Biochemist: The target is an SCP domain-containing protein from Planctomycetaceae, possibly a single domain of it: MTRMKLRGMVLSLFGCAVLFMGAESGTESKPLTEYKLIQQMYASATNHRARSGMFAQQLDEDLCRQAQAWANNMANRNMMYHGGGEQVVGRGYGSPEACVQGWINSPGHRMWVLGGNGRCGFGVQRSWSGQWYYAGVFR

The starting binder is a nanobody: EVQLVESGGGLVQPGRSLTLSCAASGFAFSIYLMGWYRQAPGKQRELVAAISSKSTKYADSVKGRFTISRDNAKNSIYLQMNSLRPEDTALYYCAARDSLFDQDYWGQGTQVTVSS

Predicted complex (target, then binder):
């Protein structure tokens, strides 16, 4: 990847995030909301919402931490399941956009992606056997 | 930059125990899936144990004898190996799997040799 370039989708700008990168010491982690795969899920969900006449949700760091922890748990066990406060999970999609589209195609998942909650968070992890796991948290 | 440094390997007799340690630096511990792999001479590398915030997984050959654990404050994972057998002889690697696409990190490995 440079997976961010995969569709001419532009995540312009993130340059210069002087902002609140705060520390440049190299051992500090960046916020999950800044990771490319999570941004791809958020952009896809936001685009689906816009097509349905709905305003964007706020991508929230704490919800991303919750979603990422659950994606990690599923990947560790190589098994898709609920149990950590997430509302949607996915397995085996080849991209964040494919996963979000899969959620939109499922009424039970779509109600969360296109729901009335104001905040969202996403997580993405690959299992030790190579399988991709996704999770979404909405509040 | 992500770095993983293993320690704790050595030569031990069958039936004895060892604890391996892996100190990680350069990443947010919470976003990585962590684990131990091993490669015996003439064999392919295999997963021994893996850990996340709420779950553990073990190879069948080590269940009941090995325990993986983590210490988030020290950015480290551990492998307690009890009741060691000659077939546990291998180079043991710490591994981290990035939630970002296609990035895995590996340590240099620590040798465990179980023999009389």
């Amino acid at each position: 990847m440079t997976r961010m370039k995969l569709r001419g989708m532009v995540l312009s700008l993130f340059g210069c995030a002087v902002l609140f990168m705060g520390a440049e010491s190299g051992t500090e982690s960046k916020p999950l909301t800044e990771y490319k795969l999570i941004q791809q899920m958020y952009a896809s969900a936001t685009n689906h919402r816009a097509r349905s006449g709905m305003f964007a949700q706020q991508l929230d760091e704490d919800l991303c931490r919750q979603a990422q922890a659950w994606a990690n748990n599923m990947a560790n066990r190589n098994m898709m399941y609920h149990g950590g406060g997430e509302q949607v999970v996915g397995r085996g999609y080849g991209s964040p956009e494919a996963c979000v589209q899969g959620w939109i195609n499922s009424p039970g998942h779509r109600m969360w992606v296109l729901g009335g909650n104001g905040r969202c968070g996403f997580g993405v992890q690959r299992s030790w056997s190579g399988q991709w796991y996704y999770a979404g948290v909405f509040r | 930059e992500v770095q993983l440094v293993e320690s704790g390997g050595g030569l031990v007799q069958p039936g004895r125990s060892l604890t391996l340690s892996c100190a990680a630096s350069g990443f947010a511990f919470s976003i990585y899936l962590m684990g131990w792999y091993r490669q015996a001479p003439g064999k392919q590398r295999e997963l021994v144990a893996a850990i996340s915030s709420k779950s553990t997984k073990y190879a069948d050959s080590v269940k009941g004898r090995f325990t993986i654990s983590r210490d988030n404050a020290k950015n480290s994972i551990y492998l307690q190996m009890n009741s060691l057998r000659p077939e546990d002889t291998a180079l043991y690697y710490c591994a981290a799997r990035d939630s970002l696409f296609d990035q895995d990190y590996w340590g240099q490995g620590t040798q465990v040799t179980v023999s009389s």

With each chain numbered sequentially, rather than by an antibody scheme, how does it sit?

Structural biologist: Every structure and every effect of a substitution here is inferred from computer prediction, not measured. The binder's CDR2 lies along a helix bearing target N72, N73, N76 and R77. CDR1 meets that helix too, and reaches target L32 and Y35. CDR3 runs beside target Q125 to W128 and touches target Y35, while framework L47 rests against target W128.

Biochemist: Compare the S53→M variant with this starting parent: which binds more tightly?

Structural biologist: The parent is predicted to. Binder S53, in CDR2, hydrogen-bonds to target N73. Methionine is longer and has no hydroxyl, so it may suit this polar spot less well, but the variant cannot be placed reliably enough to tell. Serine stays.

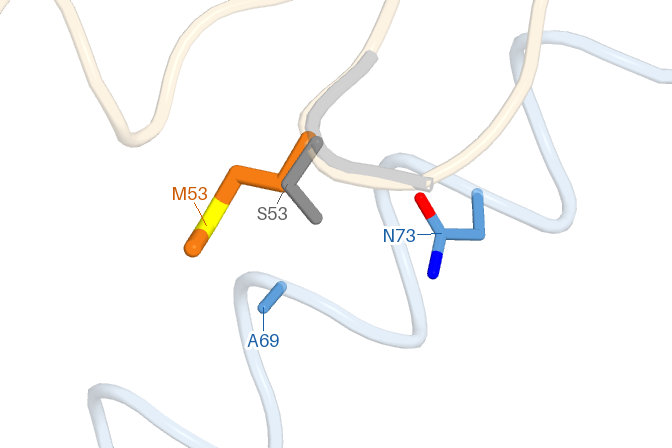
S53→M overlaid on the parent's pose near target A69 and N73, with the old side chain gray, the new one orange and target residues blue. Throughout, dashed lines are the polar contacts of just the one model drawn; some don't hold up in repeat predictions, and the text doesn't count them.

Biochemist: How does R97→E look for binding?

Structural biologist: Poor; predicted binding deteriorates. Binder R97, in CDR3, lies against target R126, S127 and W128 and hydrogen-bonds to the backbone of the latter two. Glutamate would remove the like-charge pairing with target R126, but its side chain cannot donate those bonds. That may be the greater cost, though no dependable pose emerges.

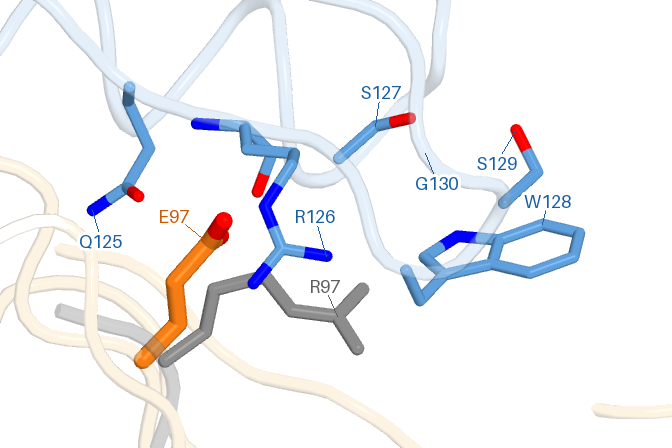
R97→E overlaid on the parent's pose, beside target Q125 to G130.

Biochemist: Does the R97→S variant show enhanced affinity over the parent?

Structural biologist: No, predicted affinity is diminished, and the binder's placement is uncertain. Serine removes the positive charge without adding a negative one, which suggests that losing arginine's reach and packing surface is itself costly.

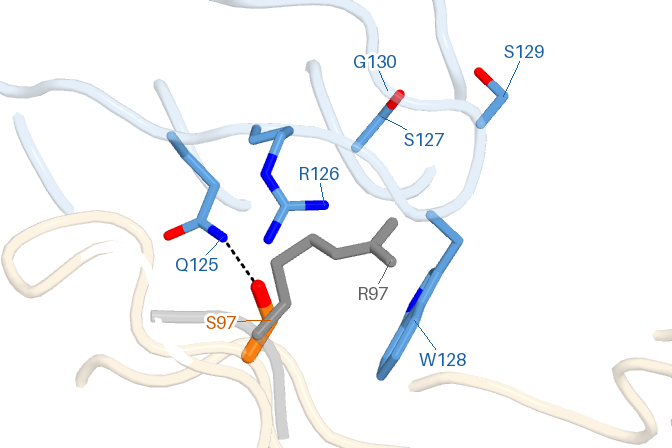
R97→S beside target Q125 to G130.

Biochemist: Explain what R97→D does to binding.

Structural biologist: It impairs modelled binding. There is no trustworthy pose to inspect, but aspartate is short and its side chain cannot donate bonds to the target backbone, so the same reasoning plausibly applies. The starting design remains the parent.

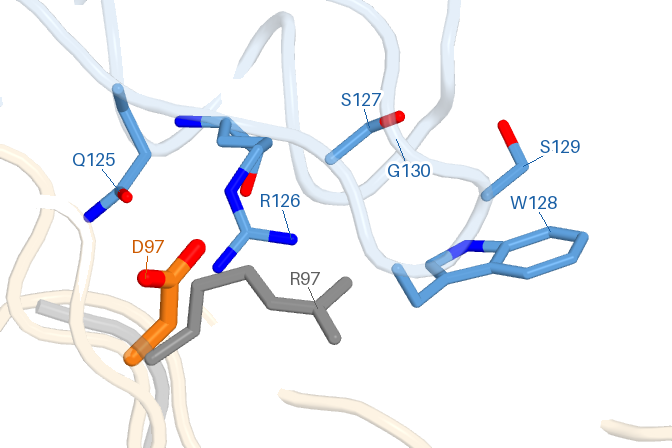
R97→D superimposed on the parent's pose, near target R126, S127 and W128.

Biochemist: Give a verdict on F101→T: tighter, looser or the same?

Structural biologist: Tighter, by prediction. Binder F101, in CDR3, has no consistent target partner, whereas threonine settles against target Y35. Elsewhere, binder L33 gains packing with target N72, and binder K54 loses its packing with target N73. The smaller side chain may let the loop sit more comfortably beside the tyrosine ring. This variant becomes the parent.

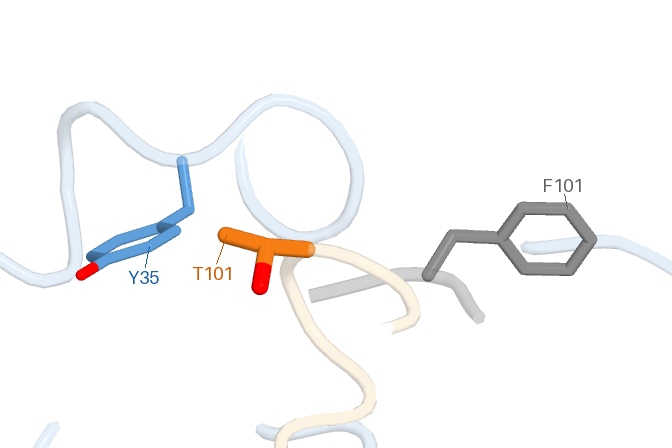
F101→T near target Y35, with the old binder overlaid on the new pose.

Biochemist: Between the I31→N variant and that new parent, which binds more tightly?

Structural biologist: The parent, by a wide predicted margin. Binder I31, in CDR1, leans on target L32 and makes a backbone hydrogen bond to target Q125. Asparagine would put a polar amide beside a greasy leucine. That mismatch is only an inference, since the variant has no reliable pose.

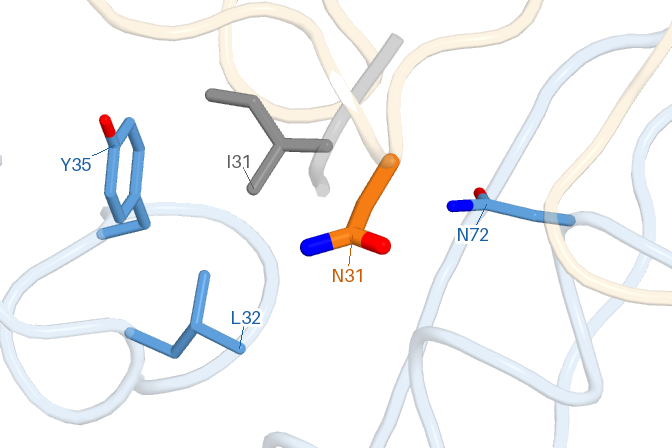
I31→N overlaid on the parent's pose, near target L32, Y35 and N72.

Biochemist: How does L33→R look?

Structural biologist: Very poor; computed binding deteriorates sharply. Binder L33, also in CDR1, sits between target N72, A75 and N76 on the helix and target Q125, S127 and W128. A long, charged side chain probably cannot fit there or stay hydrated, although where this variant would sit is unresolved.

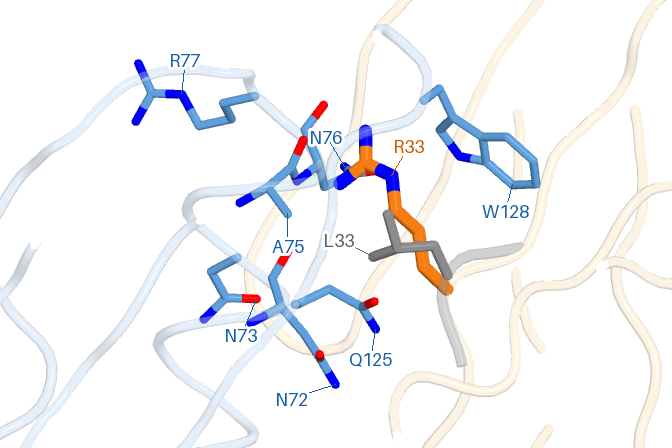
L33→R superimposed on the parent's pose, among target N72, A75, N76, Q125 and W128.

Biochemist: Does K54→T enhance affinity over the parent?

Structural biologist: No, predicted affinity is comparable. Binder K54, in CDR2, bonds to target N73 through its backbone. Threonine keeps that hydrogen bond and adds another to the same residue, with no evident benefit, perhaps because it merely replaces a bond to water. The parent keeps lysine.

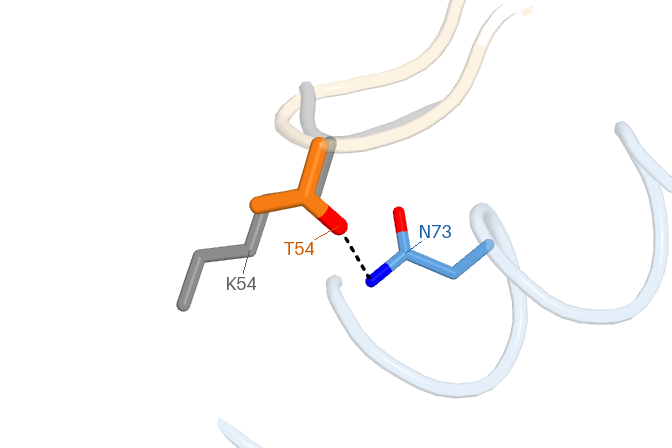
K54→T beside target N73.

Biochemist: Explain what R97→E does now that the parent carries T101.

Structural biologist: It severely impairs predicted binding. Here binder R97 lies against target R126 and W128 and bonds to the backbone of target S127. The glutamate variant finds no convincing placement, again suggesting that an opposite charge cannot make up for those interactions.

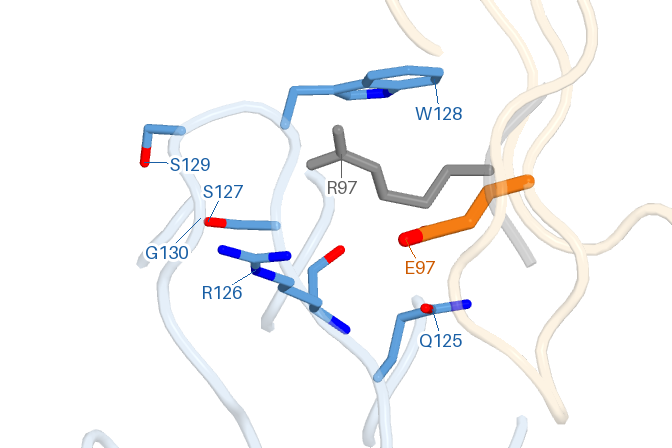
R97→E overlaid on the parent's pose, near target R126, S127 and W128.

Biochemist: Your verdict on A50→L: tighter, looser or the same?

Structural biologist: Much looser, as modelled. Binder A50, in CDR2, only grazes target N76 and W128. Light contact need not mean spare room, and leucine may crowd these residues, though without a credible pose the clash is conjecture. Alanine stays.

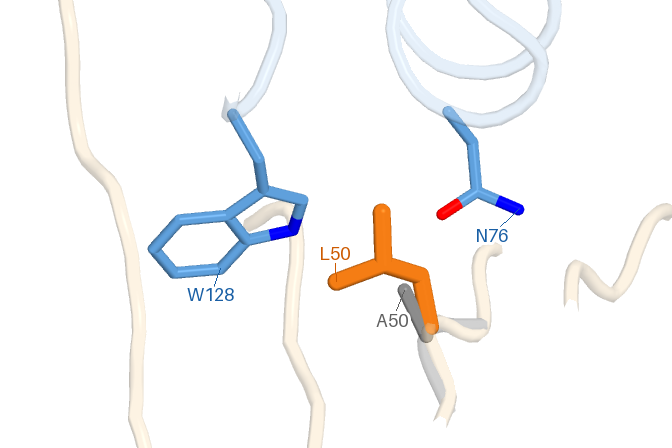
A50→L superimposed on the parent's pose, near target N76 and W128.

Biochemist: Compare R97→D with the present parent: which binds more tightly?

Structural biologist: The parent is predicted to, by far. The variant's position is uncertain, but aspartate presumably gives up both binder R97's packing with target W128 and its bond to the backbone of target S127.

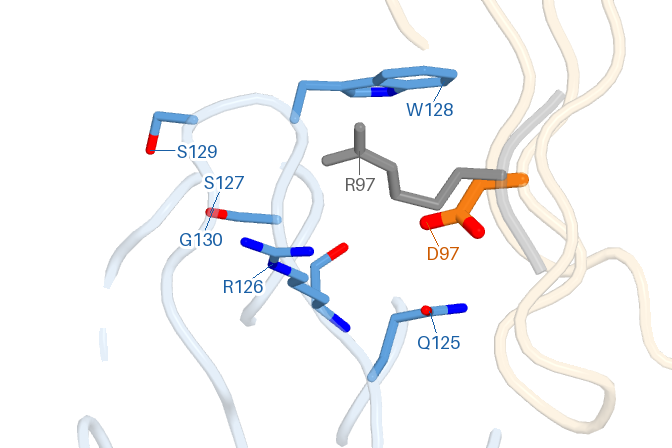
R97→D overlaid on the parent's pose, beside target Q125 to G130.

Biochemist: How does S53→G look for binding?

Structural biologist: Unremarkable, with predicted binding about unchanged. Binder S53's hydrogen bond to target N73 gives way to a glancing touch. Binder K54 also loses its backbone bond to that asparagine, while binder S55 gains packing against it. The hydroxyl thus seems dispensable, which points to bulk as methionine's problem earlier. Glycine is not carried forward.

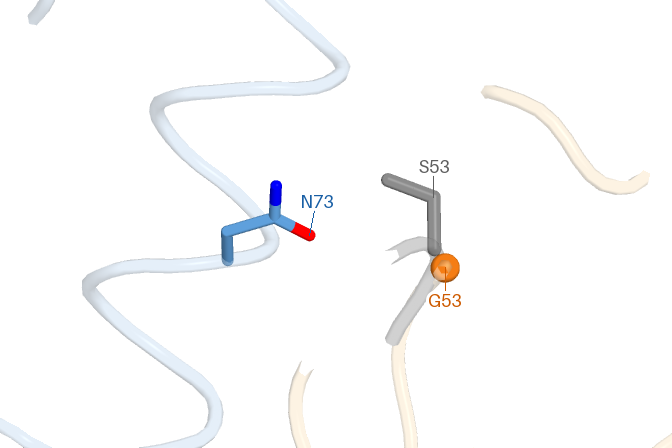
S53→G near target N73, with the old binder overlaid on the new pose.

Biochemist: Does the I31→V variant show enhanced affinity?

Structural biologist: No, computed affinity is comparable. Where binder I31 packs with target L32 and bonds to target Q125, valine only brushes these and target Q68 and N72. Binder S55 gains a bond to the backbone of target N73. Set beside the asparagine round, this suggests that nonpolar character matters more here than exact size. The parent stands.

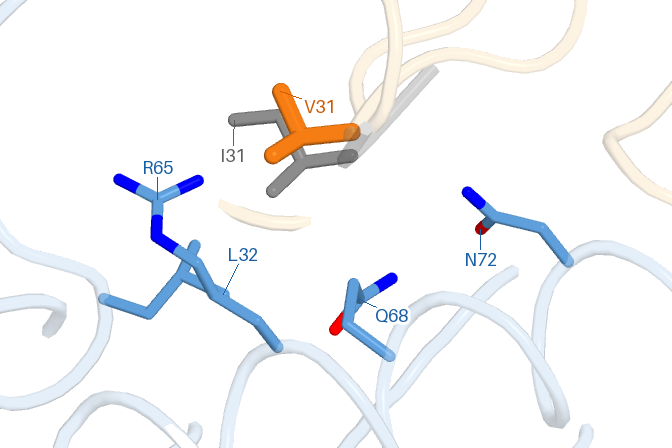
I31→V near target L32, R65, Q68 and N72, with the old binder overlaid on the new pose.

Biochemist: Explain what S99→A does to binding.

Structural biologist: It enhances predicted binding. Binder S99, in CDR3, uses its hydroxyl to bond to target Q125 and the backbone of target R126. Alanine loses those bonds but keeps the backbone bond to target Q125 and the packing with target Q125, R126 and W132. Meanwhile binder L100 gains contact with target V124, and binder D104 forms a salt bridge with target R126. Removing the hydroxyl may let the whole loop seat better. This is the new parent.

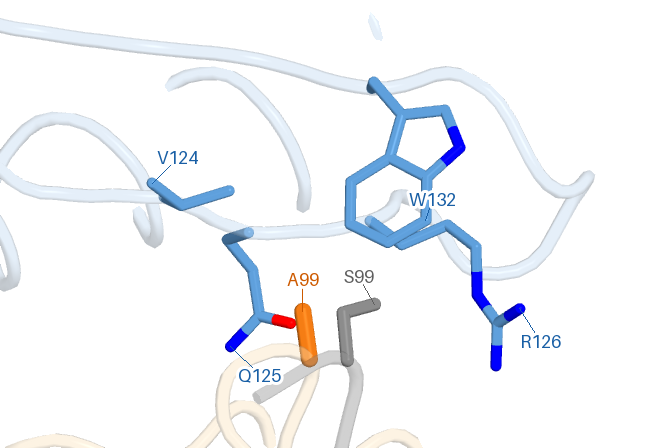
S99→A among target V124, Q125, R126 and W132.

Biochemist: And the verdict on D98→L?

Structural biologist: Tighter, in the prediction. Binder D98, in CDR3, hardly reaches target Q125, whereas leucine rests against target Q68. The pose shifts, bringing binder E1 against target L6. Binder R97 loses a bond to the backbone of target W128, and target R126 loses packing with binder A99 and a salt bridge with binder D102. Trading a poorly engaged charge for nonpolar packing may outweigh those losses, though the shift makes the cause hard to isolate. Leucine is carried forward.

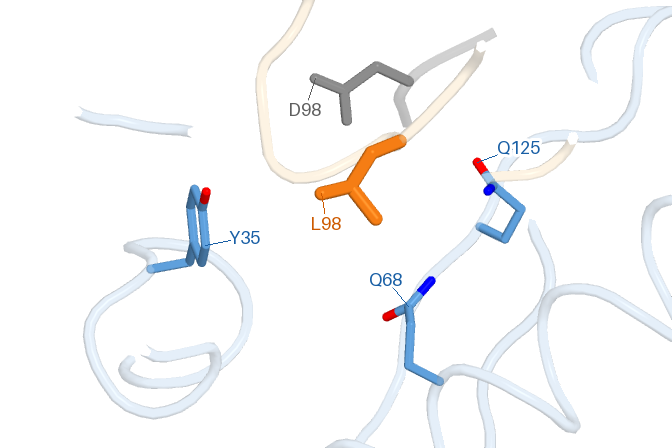
D98→L near target Y35, Q68 and Q125.

Biochemist: Compare R97→D with this L98 parent: which binds more tightly?

Structural biologist: The parent is expected to. Aspartate keeps binder R97's backbone bond to target Q125, but loses the packing with target R126 and W128 and the bond to target S127. The binder moves, so its L33 leaves target Q125 and W128 and its E1 leaves target L6. New contacts from binder I31, K57 and L100, to target R65, N76 and Q68 respectively, apparently do not compensate.

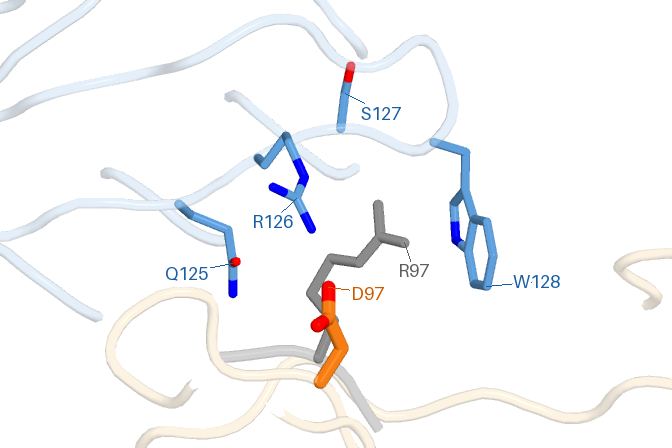
R97→D beside target Q125, R126, S127 and W128.

Biochemist: How does R97→E look on the same parent?

Structural biologist: Very poor; predicted binding falls steeply. Glutamate retains the backbone bond to target Q125 and contact with target W128, but loses arginine's interactions with target R126 and S127. As the pose shifts, binder E1, L33 and A95 lose packing with target L6, Q125 and W128 respectively. The contacts do not clearly explain why the penalty exceeds aspartate's.

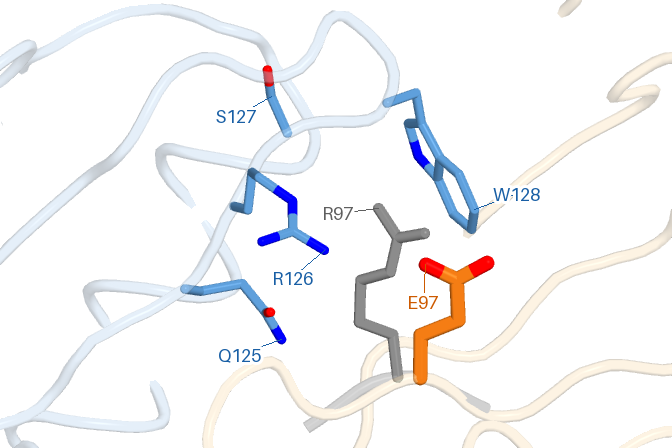
R97→E beside target Q125, R126, S127 and W128.

Biochemist: Does S52→R enhance affinity over the parent?

Structural biologist: No, predicted affinity is greatly diminished. Binder S52, in CDR2, nestles among target N72, N73 and N76 and hydrogen-bonds to target N73. Arginine is probably too large for so close an approach to the helix, though the variant yields no firm pose to confirm it.

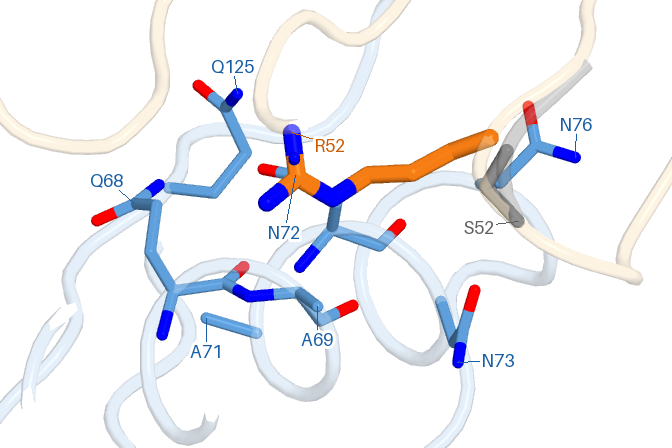
S52→R overlaid on the parent's pose, near target Q68, N72, N73 and N76.

Biochemist: Which design comes out best overall?

Structural biologist: The one carrying F101→T, S99→A and D98→L, which has a confidently modelled interface and is predicted to bind far better than the start: EVQLVESGGGLVQPGRSLTLSCAASGFAFSIYLMGWYRQAPGKQRELVAAISSKSTKYADSVKGRFTISRDNAKNSIYLQMNSLRPEDTALYYCAARLALTDQDYWGQGTQVTVSS

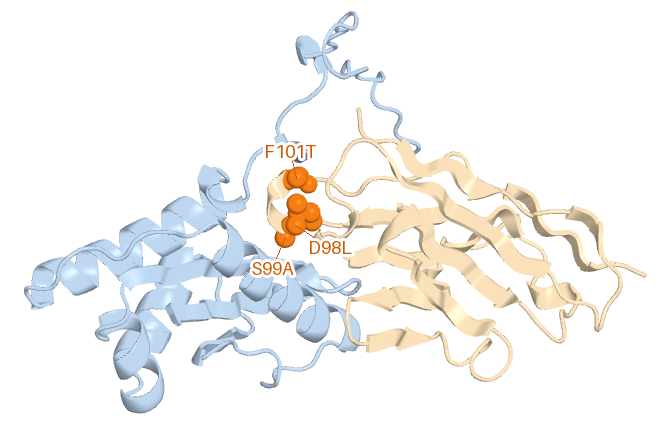
The final complex, with the target pale blue, the binder pale orange and the changed binder side chains L98, A99 and T101 as orange spheres.

Biochemist: So what does this target want from a binder?

Structural biologist: The predictions favor small CDR2 residues against the target's asparagine-rich helix, with binder S52 and S55 hydrogen-bonding to target N73 and N76. Added bulk at binder positions 50, 52 and 53 is disfavored, while glycine at 53 and threonine at 54 are tolerated. In CDR1 they favor nonpolar side chains: isoleucine or valine over asparagine at 31, and leucine over arginine at 33.

In CDR3 they favor arginine at 97, which joins binder L33, Y37, L47 and A95 around target W128. Serine and acidic residues are best avoided there, however inviting the nearby target R126 looks; binder D104 already pairs with that charge. The rest of the loop does best with leucine at 98 against target Q68, alanine at 99 against target Q125 and W132, and threonine at 101 against target Y35, with binder L100 lying in the hydrophobic patch of target Y35, L37, I38 and V124. Across these rounds, close fit appears to do more for predicted binding than an extra hydrogen bond or a complementary charge.